Side-chain substitutions in a nanobody modelled against a Chryseobacterium DnaA domain

The target was a Chryseobacterium protein annotated as containing the C-terminal domain of the chromosomal replication initiator DnaA. The site was a largely helical surface mixing charged, amide and aromatic side chains. All structures and outcomes came from computational prediction and may not reflect real binding.

Target sequence: MSDKSSVLKKVKKIVSTEVGITGAELVSQCRKQEFVYARMIFTCICNKRFGITQKEIAEYLKLKQPMISLYLSNTVKDLQHNERFRRKYNACYDRLNKLEEFHDKIEARNRILSK

Starting nanobody: QVQLVESGGGLVQAGGSLRLSCAVSGRTRSVQFLGWFRQAPGKEREFVAGIQVFPGTTYVADSAKGRFTISRDNAKNSVYLQMDSLKPEDTALYYCAANTPFLYSRDEIQKAKYYWGQGTQVTVSS

Folding the sequences together gives this model.
Amino acid sequence: MSDKSSVLKKVKKIVSTEVGITGAELVSQCRKQEFVYARMIFTCICNKRFGITQKEIAEYLKLKQPMISLYLSNTVKDLQHNERFRRKYNACYDRLNKLEEFHDKIEARNRILSK
Amino acid sequence: QVQLVESGGGLVQAGGSLRLSCAVSGRTRSVQFLGWFRQAPGKEREFVAGIQVFPGTTYVADSAKGRFTISRDNAKNSVYLQMDSLKPEDTALYYCAANTPFLYSRDEIQKAKYYWGQGTQVTVSS
């Protein structure tokens, strides 16, 4: 449970930072391409990595669920055909991996110290 | 940290079939590419087949096209290599490989640094 709200906030922060926009711009209705790309990356990571449902993502972004499905299908196309998008996506993914590795190390150290 | 354990290797006659399995554990959510490489004695490790975790696009080396099929079971965190019409030149140590970035081009796939399993031997006799 740590969980859908926490995951959504974390992914928003990482993606908005890597794309170079604010969290508010990411969740806005603005159709500027940078913002749409950020929502697509956010959607793909939340859904495919963390198992957050399309309905839950739609509620968070204040969008209708068919738009989330469209974001997922368009992410497939851009990962394959848009090098700039792919680089941003991979940077987000890498930062998330590094953050999780850091947290795992902290938790492992805490277990040792509490013995 | 991603751990990979291969199984399914063995001795098979030319023309036969074999199914390799790779169990993926650890930080499996970080993995976006899974594949198989092989290395025959005295040769460099070469790419055989791979799959993007999302959207499921597969890649098969020219030497294996039409004969080998890669697939994935997301629920079991496993990737499989179905090898049909085996030839003696397919004899090699087969390695499961995992990577975290989205890989697209064949050059990226061949040059990437992977997490590796220990390998499973496939031997094809005449």

Residues were numbered sequentially along each chain, without an antibody numbering scheme. Substitutions were always in the binder, and each candidate was built on and compared with the best design so far, termed the template. Initially, the binder's CDR1 met target R49, Y89, Y93, E100, E101 and D104, its CDR2 met target C44, K48, V76 and Q80, and its CDR3 met target L79, Q80, R86, Y89 and N90.

The first candidate combined P101L, Y104D and R106E in CDR3. Binder P101 had grazed target N90, Y104 had rested against target Q80 and R86, and R106 had no stable contact. The set was predicted to benefit binding and became the template. L101 lay against target N90, Y93 and D94, D104 only brushed Q80 and R86, and E106 remained free. The leucine's added coverage may have outweighed the loss of hydrogen bonds from binder R29 and T57, although no substitution was isolated.

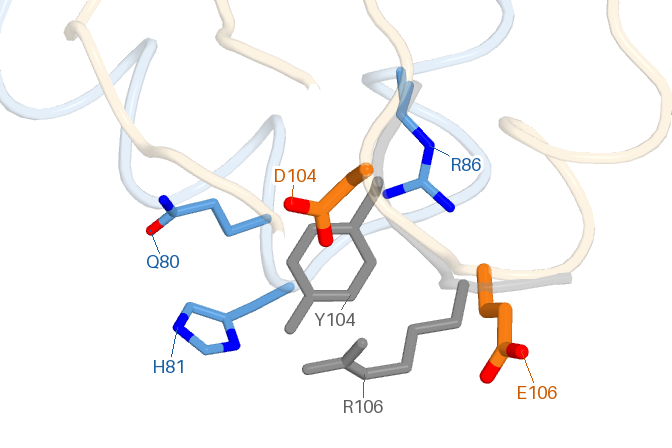
Y104D and R106E near target Q80, H81 and R86, with old side chains in gray, new ones in orange and target residues in blue. Here and below, any dashes link polar atoms that lie close in one sampled model; the text counts only contacts that most of the models share.

Q32E in CDR1 was paired with the reversion L101P. Binder Q32 had hydrogen-bonded to target Y89 and leaned on Y89 and Y93, the latter also touched by L101. The pair yielded a much looser predicted binder. The complex could not be modelled reliably, perhaps because both substitutions disturbed the same aromatic patch.

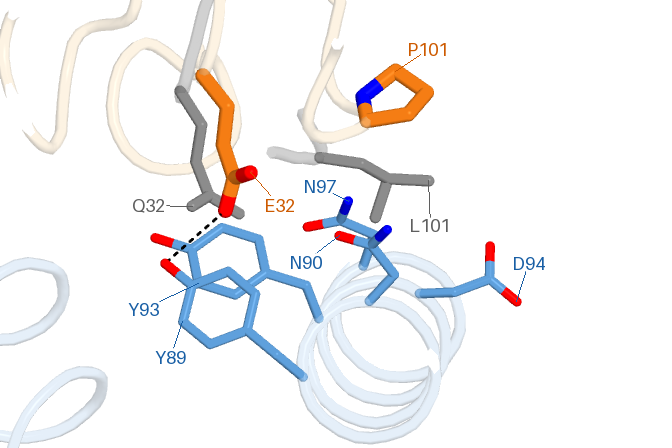
Q32E and L101P near target Y89, N90, Y93 and D94.

S30T, T100V and L101F were tested together. Binder S30 had skimmed target R49 and N97, T100 had hydrogen-bonded to N97, and L101 had covered N90, Y93 and D94. This candidate showed a loss of predicted affinity. T30 settled against target N97, but V100, which has no hydroxyl, lost the hydrogen bonds, and F101 missed Y93. Either loss could have contributed.

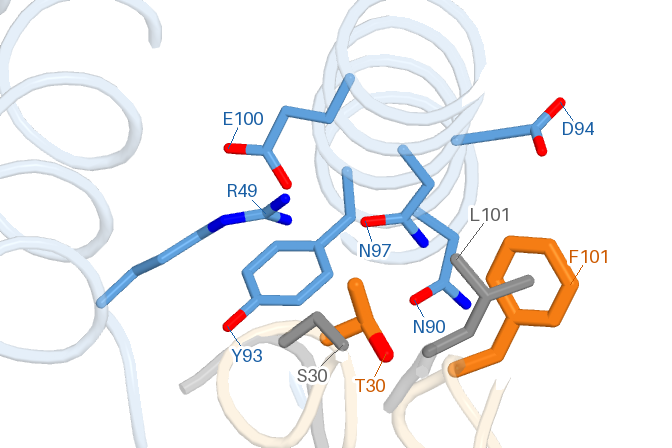
L101F and S30T near target R49, N90, D94 and N97.

R29Y and D104I replaced a CDR1 arginine lying against target R49 and a CDR3 aspartate at the edge of target Q80 and R86. According to the prediction, they made the binder worse at holding the target. Y29 kept the R49 contact and I104 sat closer to Q80 and R86, so contacts did not explain the decline. Removing a negative charge near target R86 was one possible cause.

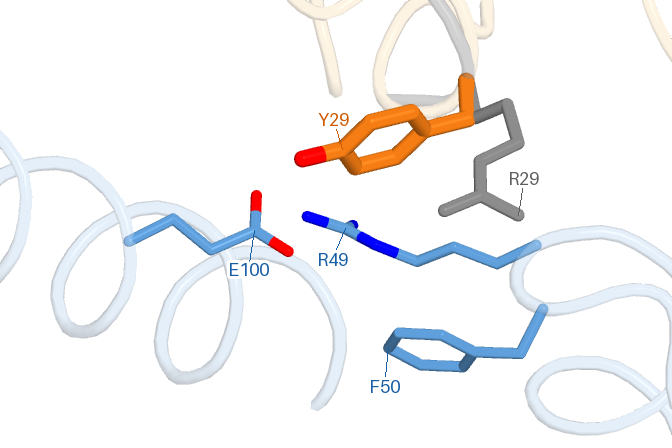
R29Y near target R49, F50 and E100.

T100N and L101P altered the binder's hydrogen-bonding partner for target N97 and the leucine beside target Y93. The result was likely a far poorer binder than the template. N100 only grazed target Y93 and N97, and P101 barely reached N90, suggesting that CDR3 had lost much of its grip on this helix.

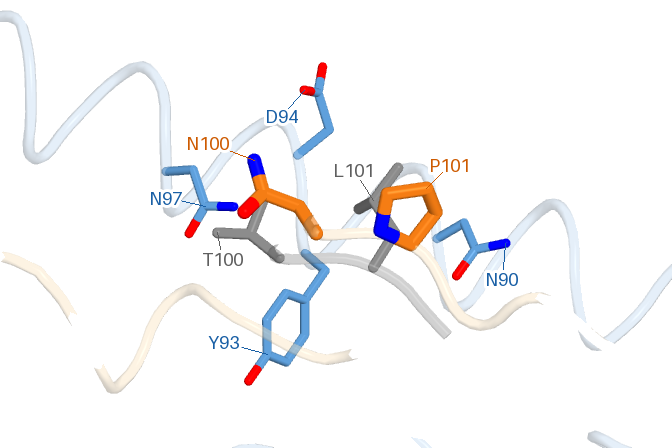
L101P and T100N near target N90, Y93, D94 and N97.

Another candidate carried R29G, T100W and F102I. Binder R29 had touched target R49, T100 had bonded to N97, and F102 had nestled against L79, R86 and Y89, with a backbone hydrogen bond to N90. The combination was predicted to be severely detrimental. No reliable bound arrangement emerged, leaving the cause unassigned.

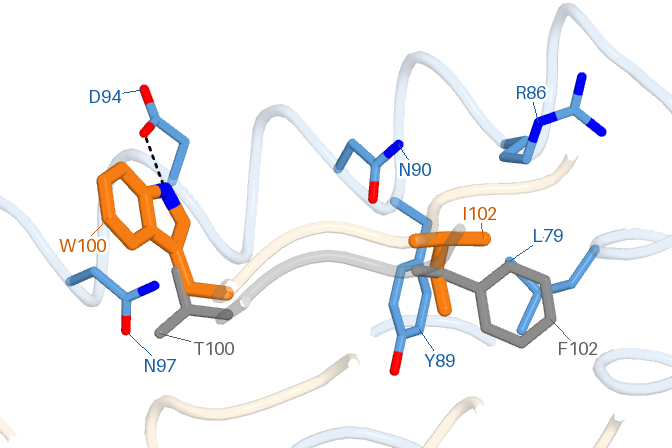
F102I and T100W near target L79, R86, Y89 and N97.

L101I was then made alone, at the leucine spanning target N90, Y93 and D94. It yielded a much looser binder in the model. I101 retained only N90. Isoleucine is similarly hydrophobic but branches nearer the backbone, so shape probably mattered here.

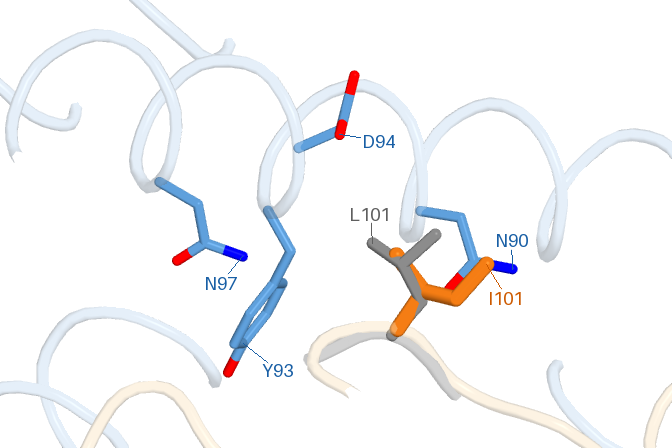
L101I near target N90, Y93 and D94.

L101I was also combined with P55A and F102H. Binder P55, in CDR2, had rested on target V76, while L101 and F102 had lain around target N90. Computed affinity fell. A55 only brushed target V76 and Q80, H102 preserved the phenylalanine's contacts, and I101 reached N90 and D94 but not Y93. New contacts from binder F54 to target T75 and L79 may have made the loss smaller than with L101I alone.

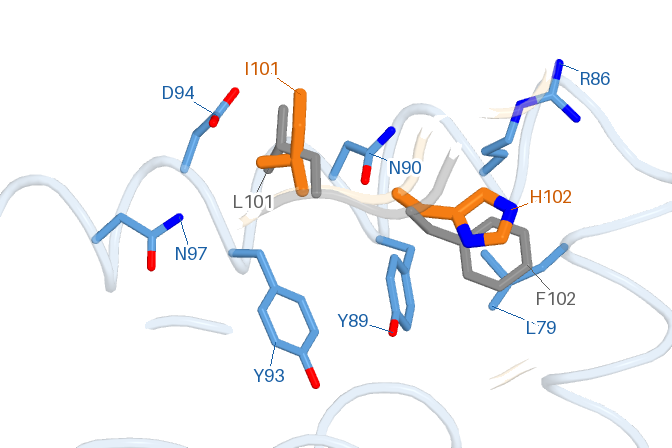
F102H and L101I near target L79, R86, Y89, N90 and Y93.

Q32E and L101R changed the glutamine bonded to target Y89 and the leucine bordering target D94. The prediction indicated a weaker hold on the target. R101 formed a salt bridge with D94 but left Y93, E32 kept only Y93, and binder T100 lost a hydrogen bond to N97. The new charge pair apparently did not repay these losses.

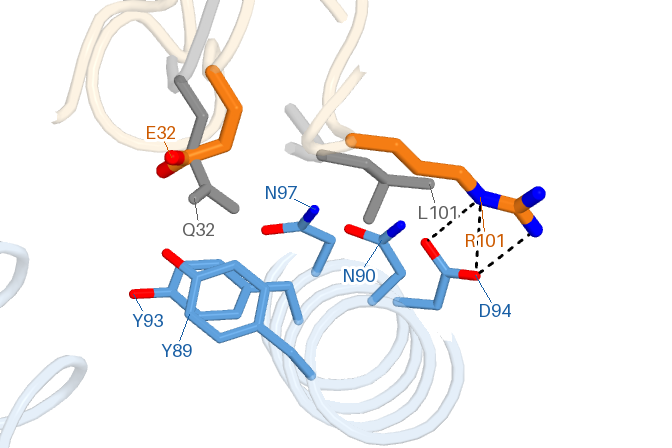
L101R and Q32E near target Y89, N90, Y93 and D94.

L101I, E108Y and Y115T were introduced together in CDR3. Besides the leucine's usual contacts, binder E108 had formed a salt bridge with target R86, and Y115 a hydrogen bond with target E101. This was likely a poorer binder than the template. Y108 and T115 made no lasting contact, I101 held only N90, and binder R27 lost its salt bridge to target E100. The contacts did not explain why L101I alone had fared worse still.

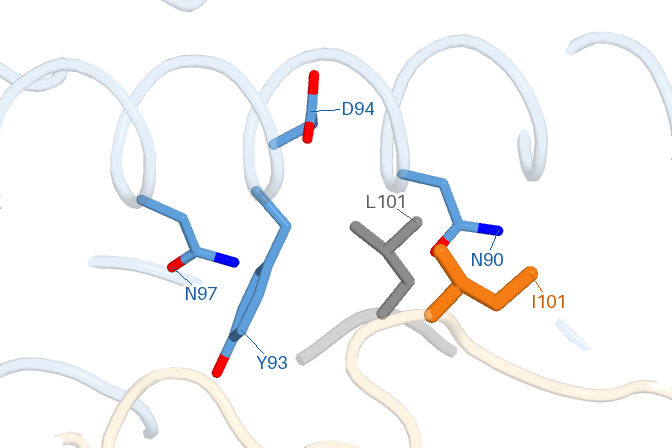
L101I near target N90, Y93, D94 and N97.

L101F and F102Y altered the CDR3 residues facing target N90, Y93 and D94 and target L79, R86 and Y89, respectively. They were predicted to be roughly neutral, and the template was retained. Y102 reproduced the phenylalanine's contacts, whereas F101 again missed Y93. Gains elsewhere, including a hydrogen bond from binder Q1 to target E101, may have balanced the losses.

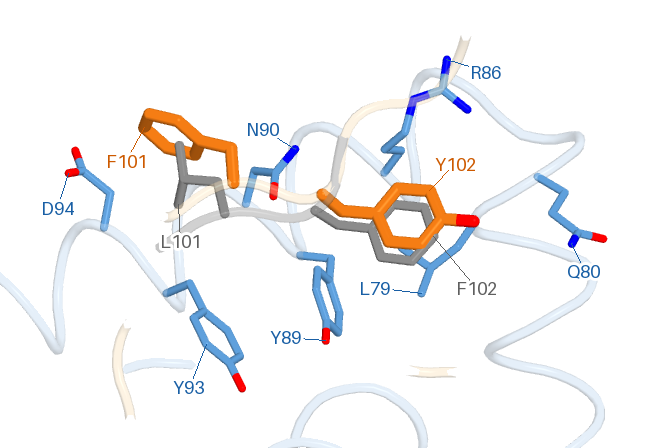
F102Y and L101F near target L79, R86, Y89, N90 and Y93.

P55A and T57P in CDR2 accompanied F102I. Binder P55 had touched target V76, T57 had grazed Q80, and F102 had sat against L79, R86 and Y89. The candidate was modelled as a much looser binder. Yet the A55 backbone hydrogen-bonded to target Q80, P57 leaned on Q80, and I102 kept the phenylalanine's partners. Contacts offered no explanation, though loss of the flat ring or loop strain from the new proline was possible.

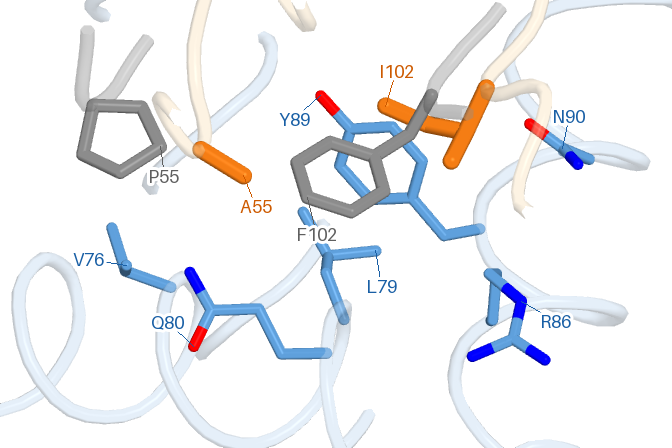
F102I and P55A near target V76, L79, Q80, R86 and Y89.

T100E and L101Y replaced the threonine bonded to target N97 and the leucine over target N90, Y93 and D94. Predicted affinity declined. Y101 hydrogen-bonded to D94 but gave up Y93, and E100 of the binder only skimmed target Y93 and N97. The glutamate may also have suited this acidic helix poorly.

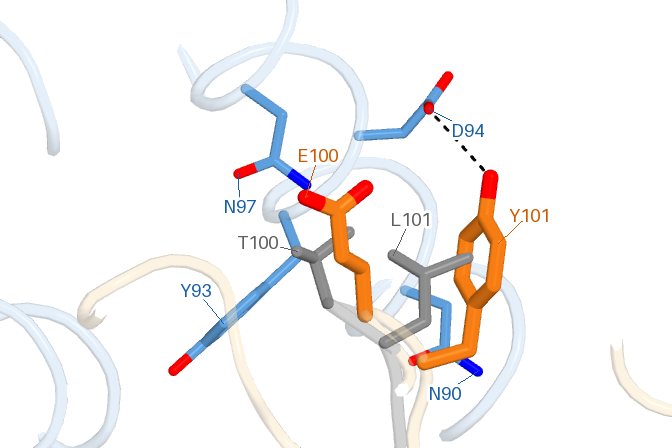
L101Y and T100E near target N90, Y93, D94 and N97.

P55A was next paired with T100Y, changing the binder residues that had met target V76 and N97. According to the prediction, the pair improved the hold on the target, and it became the template. A55 only brushed V76 and Q80, and Y100 lay against N97 without the threonine's hydrogen bonds. Binder Q52 and T57 gained hydrogen bonds to target Q80, which F102 now touched too. This closer fit plausibly helped, but neither substitution could be credited alone, and P55A had also appeared in rejected candidates.

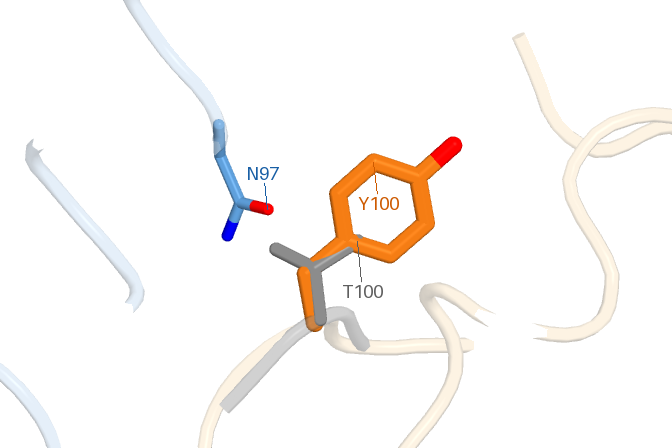
T100Y beside target N97.

L101H and F102M changed the leucine against target N90, Y93 and D94 and the phenylalanine against target L79, Q80, R86 and Y89. The outcome was likely a poorer binder than the new template. H101 hydrogen-bonded to D94 but lost Y93, M102 lost Q80, and binder Y100 left N97, suggesting a less snug CDR3.

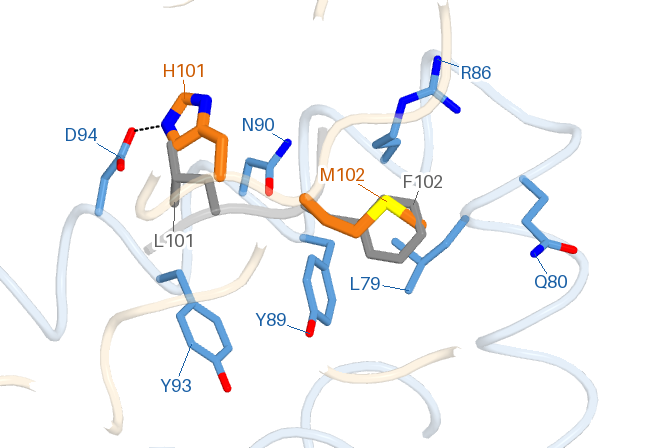
F102M and L101H near target Q80, Y89, N90, Y93 and D94.

N99S shortened a CDR3 residue that had no stable target contact. It was predicted to benefit binding and was kept. S99 made no stable contact either, so any effect was presumably indirect, perhaps through loop shape.

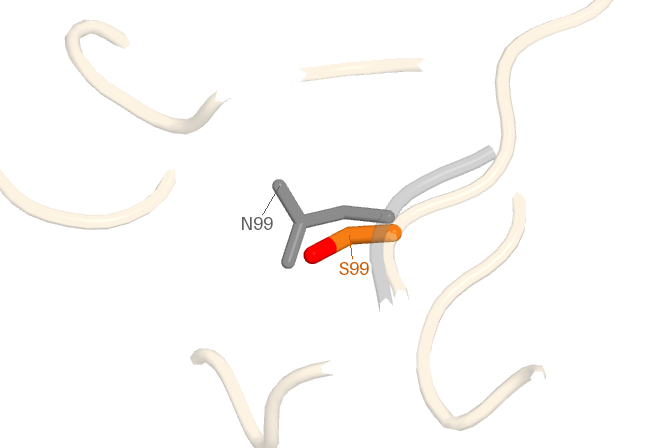
N99S, with no target residue close enough to be drawn.

The best design overall thus carried P55A, N99S, T100Y, P101L, Y104D and R106E. It was predicted to bind far better than the starting nanobody, with a confidently modelled interface.

Final sequence: QVQLVESGGGLVQAGGSLRLSCAVSGRTRSVQFLGWFRQAPGKEREFVAGIQVFAGTTYVADSAKGRFTISRDNAKNSVYLQMDSLKPEDTALYYCAASYLFLDSEDEIQKAKYYWGQGTQVTVSS

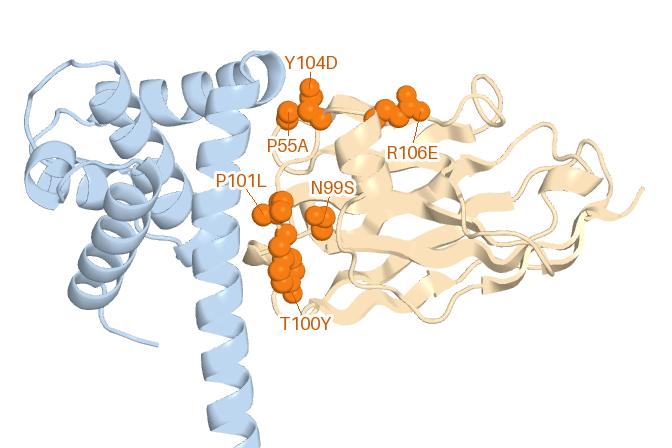
The final complex, with the target in pale blue, the binder in pale orange and side chains differing from the start as orange spheres.

The predictions favored an interface centered on CDR3. Binder position 101 was best served by leucine, the only residue tried that rested against target N90, Y93 and D94 together. Position 102 suited an aromatic ring against target L79 and Y89, with its backbone bonded to N90; phenylalanine was retained and tyrosine appeared tolerable. Tyrosine at binder position 100 covered target N97, the acidic binder D104 and E108 both formed salt bridges with target R86 in the final model, and serine was preferred to asparagine at binder position 99. Around this core, binder Q32 hydrogen-bonded to target Y89, Q52 and T57 to target Q80, and R29 to the backbone of target K48. Binder F54 rested on K48, and R27 paired with target E100 and D104.

The predictions disfavored isoleucine at binder position 101 and, less directly, proline there or trading the leucine's coverage for a polar bond to target D94. Candidates with a nonaromatic residue at binder position 102, glutamate at 32, or no acid at 104 or 108 also fared worse, although these substitutions were tested only in combination with others.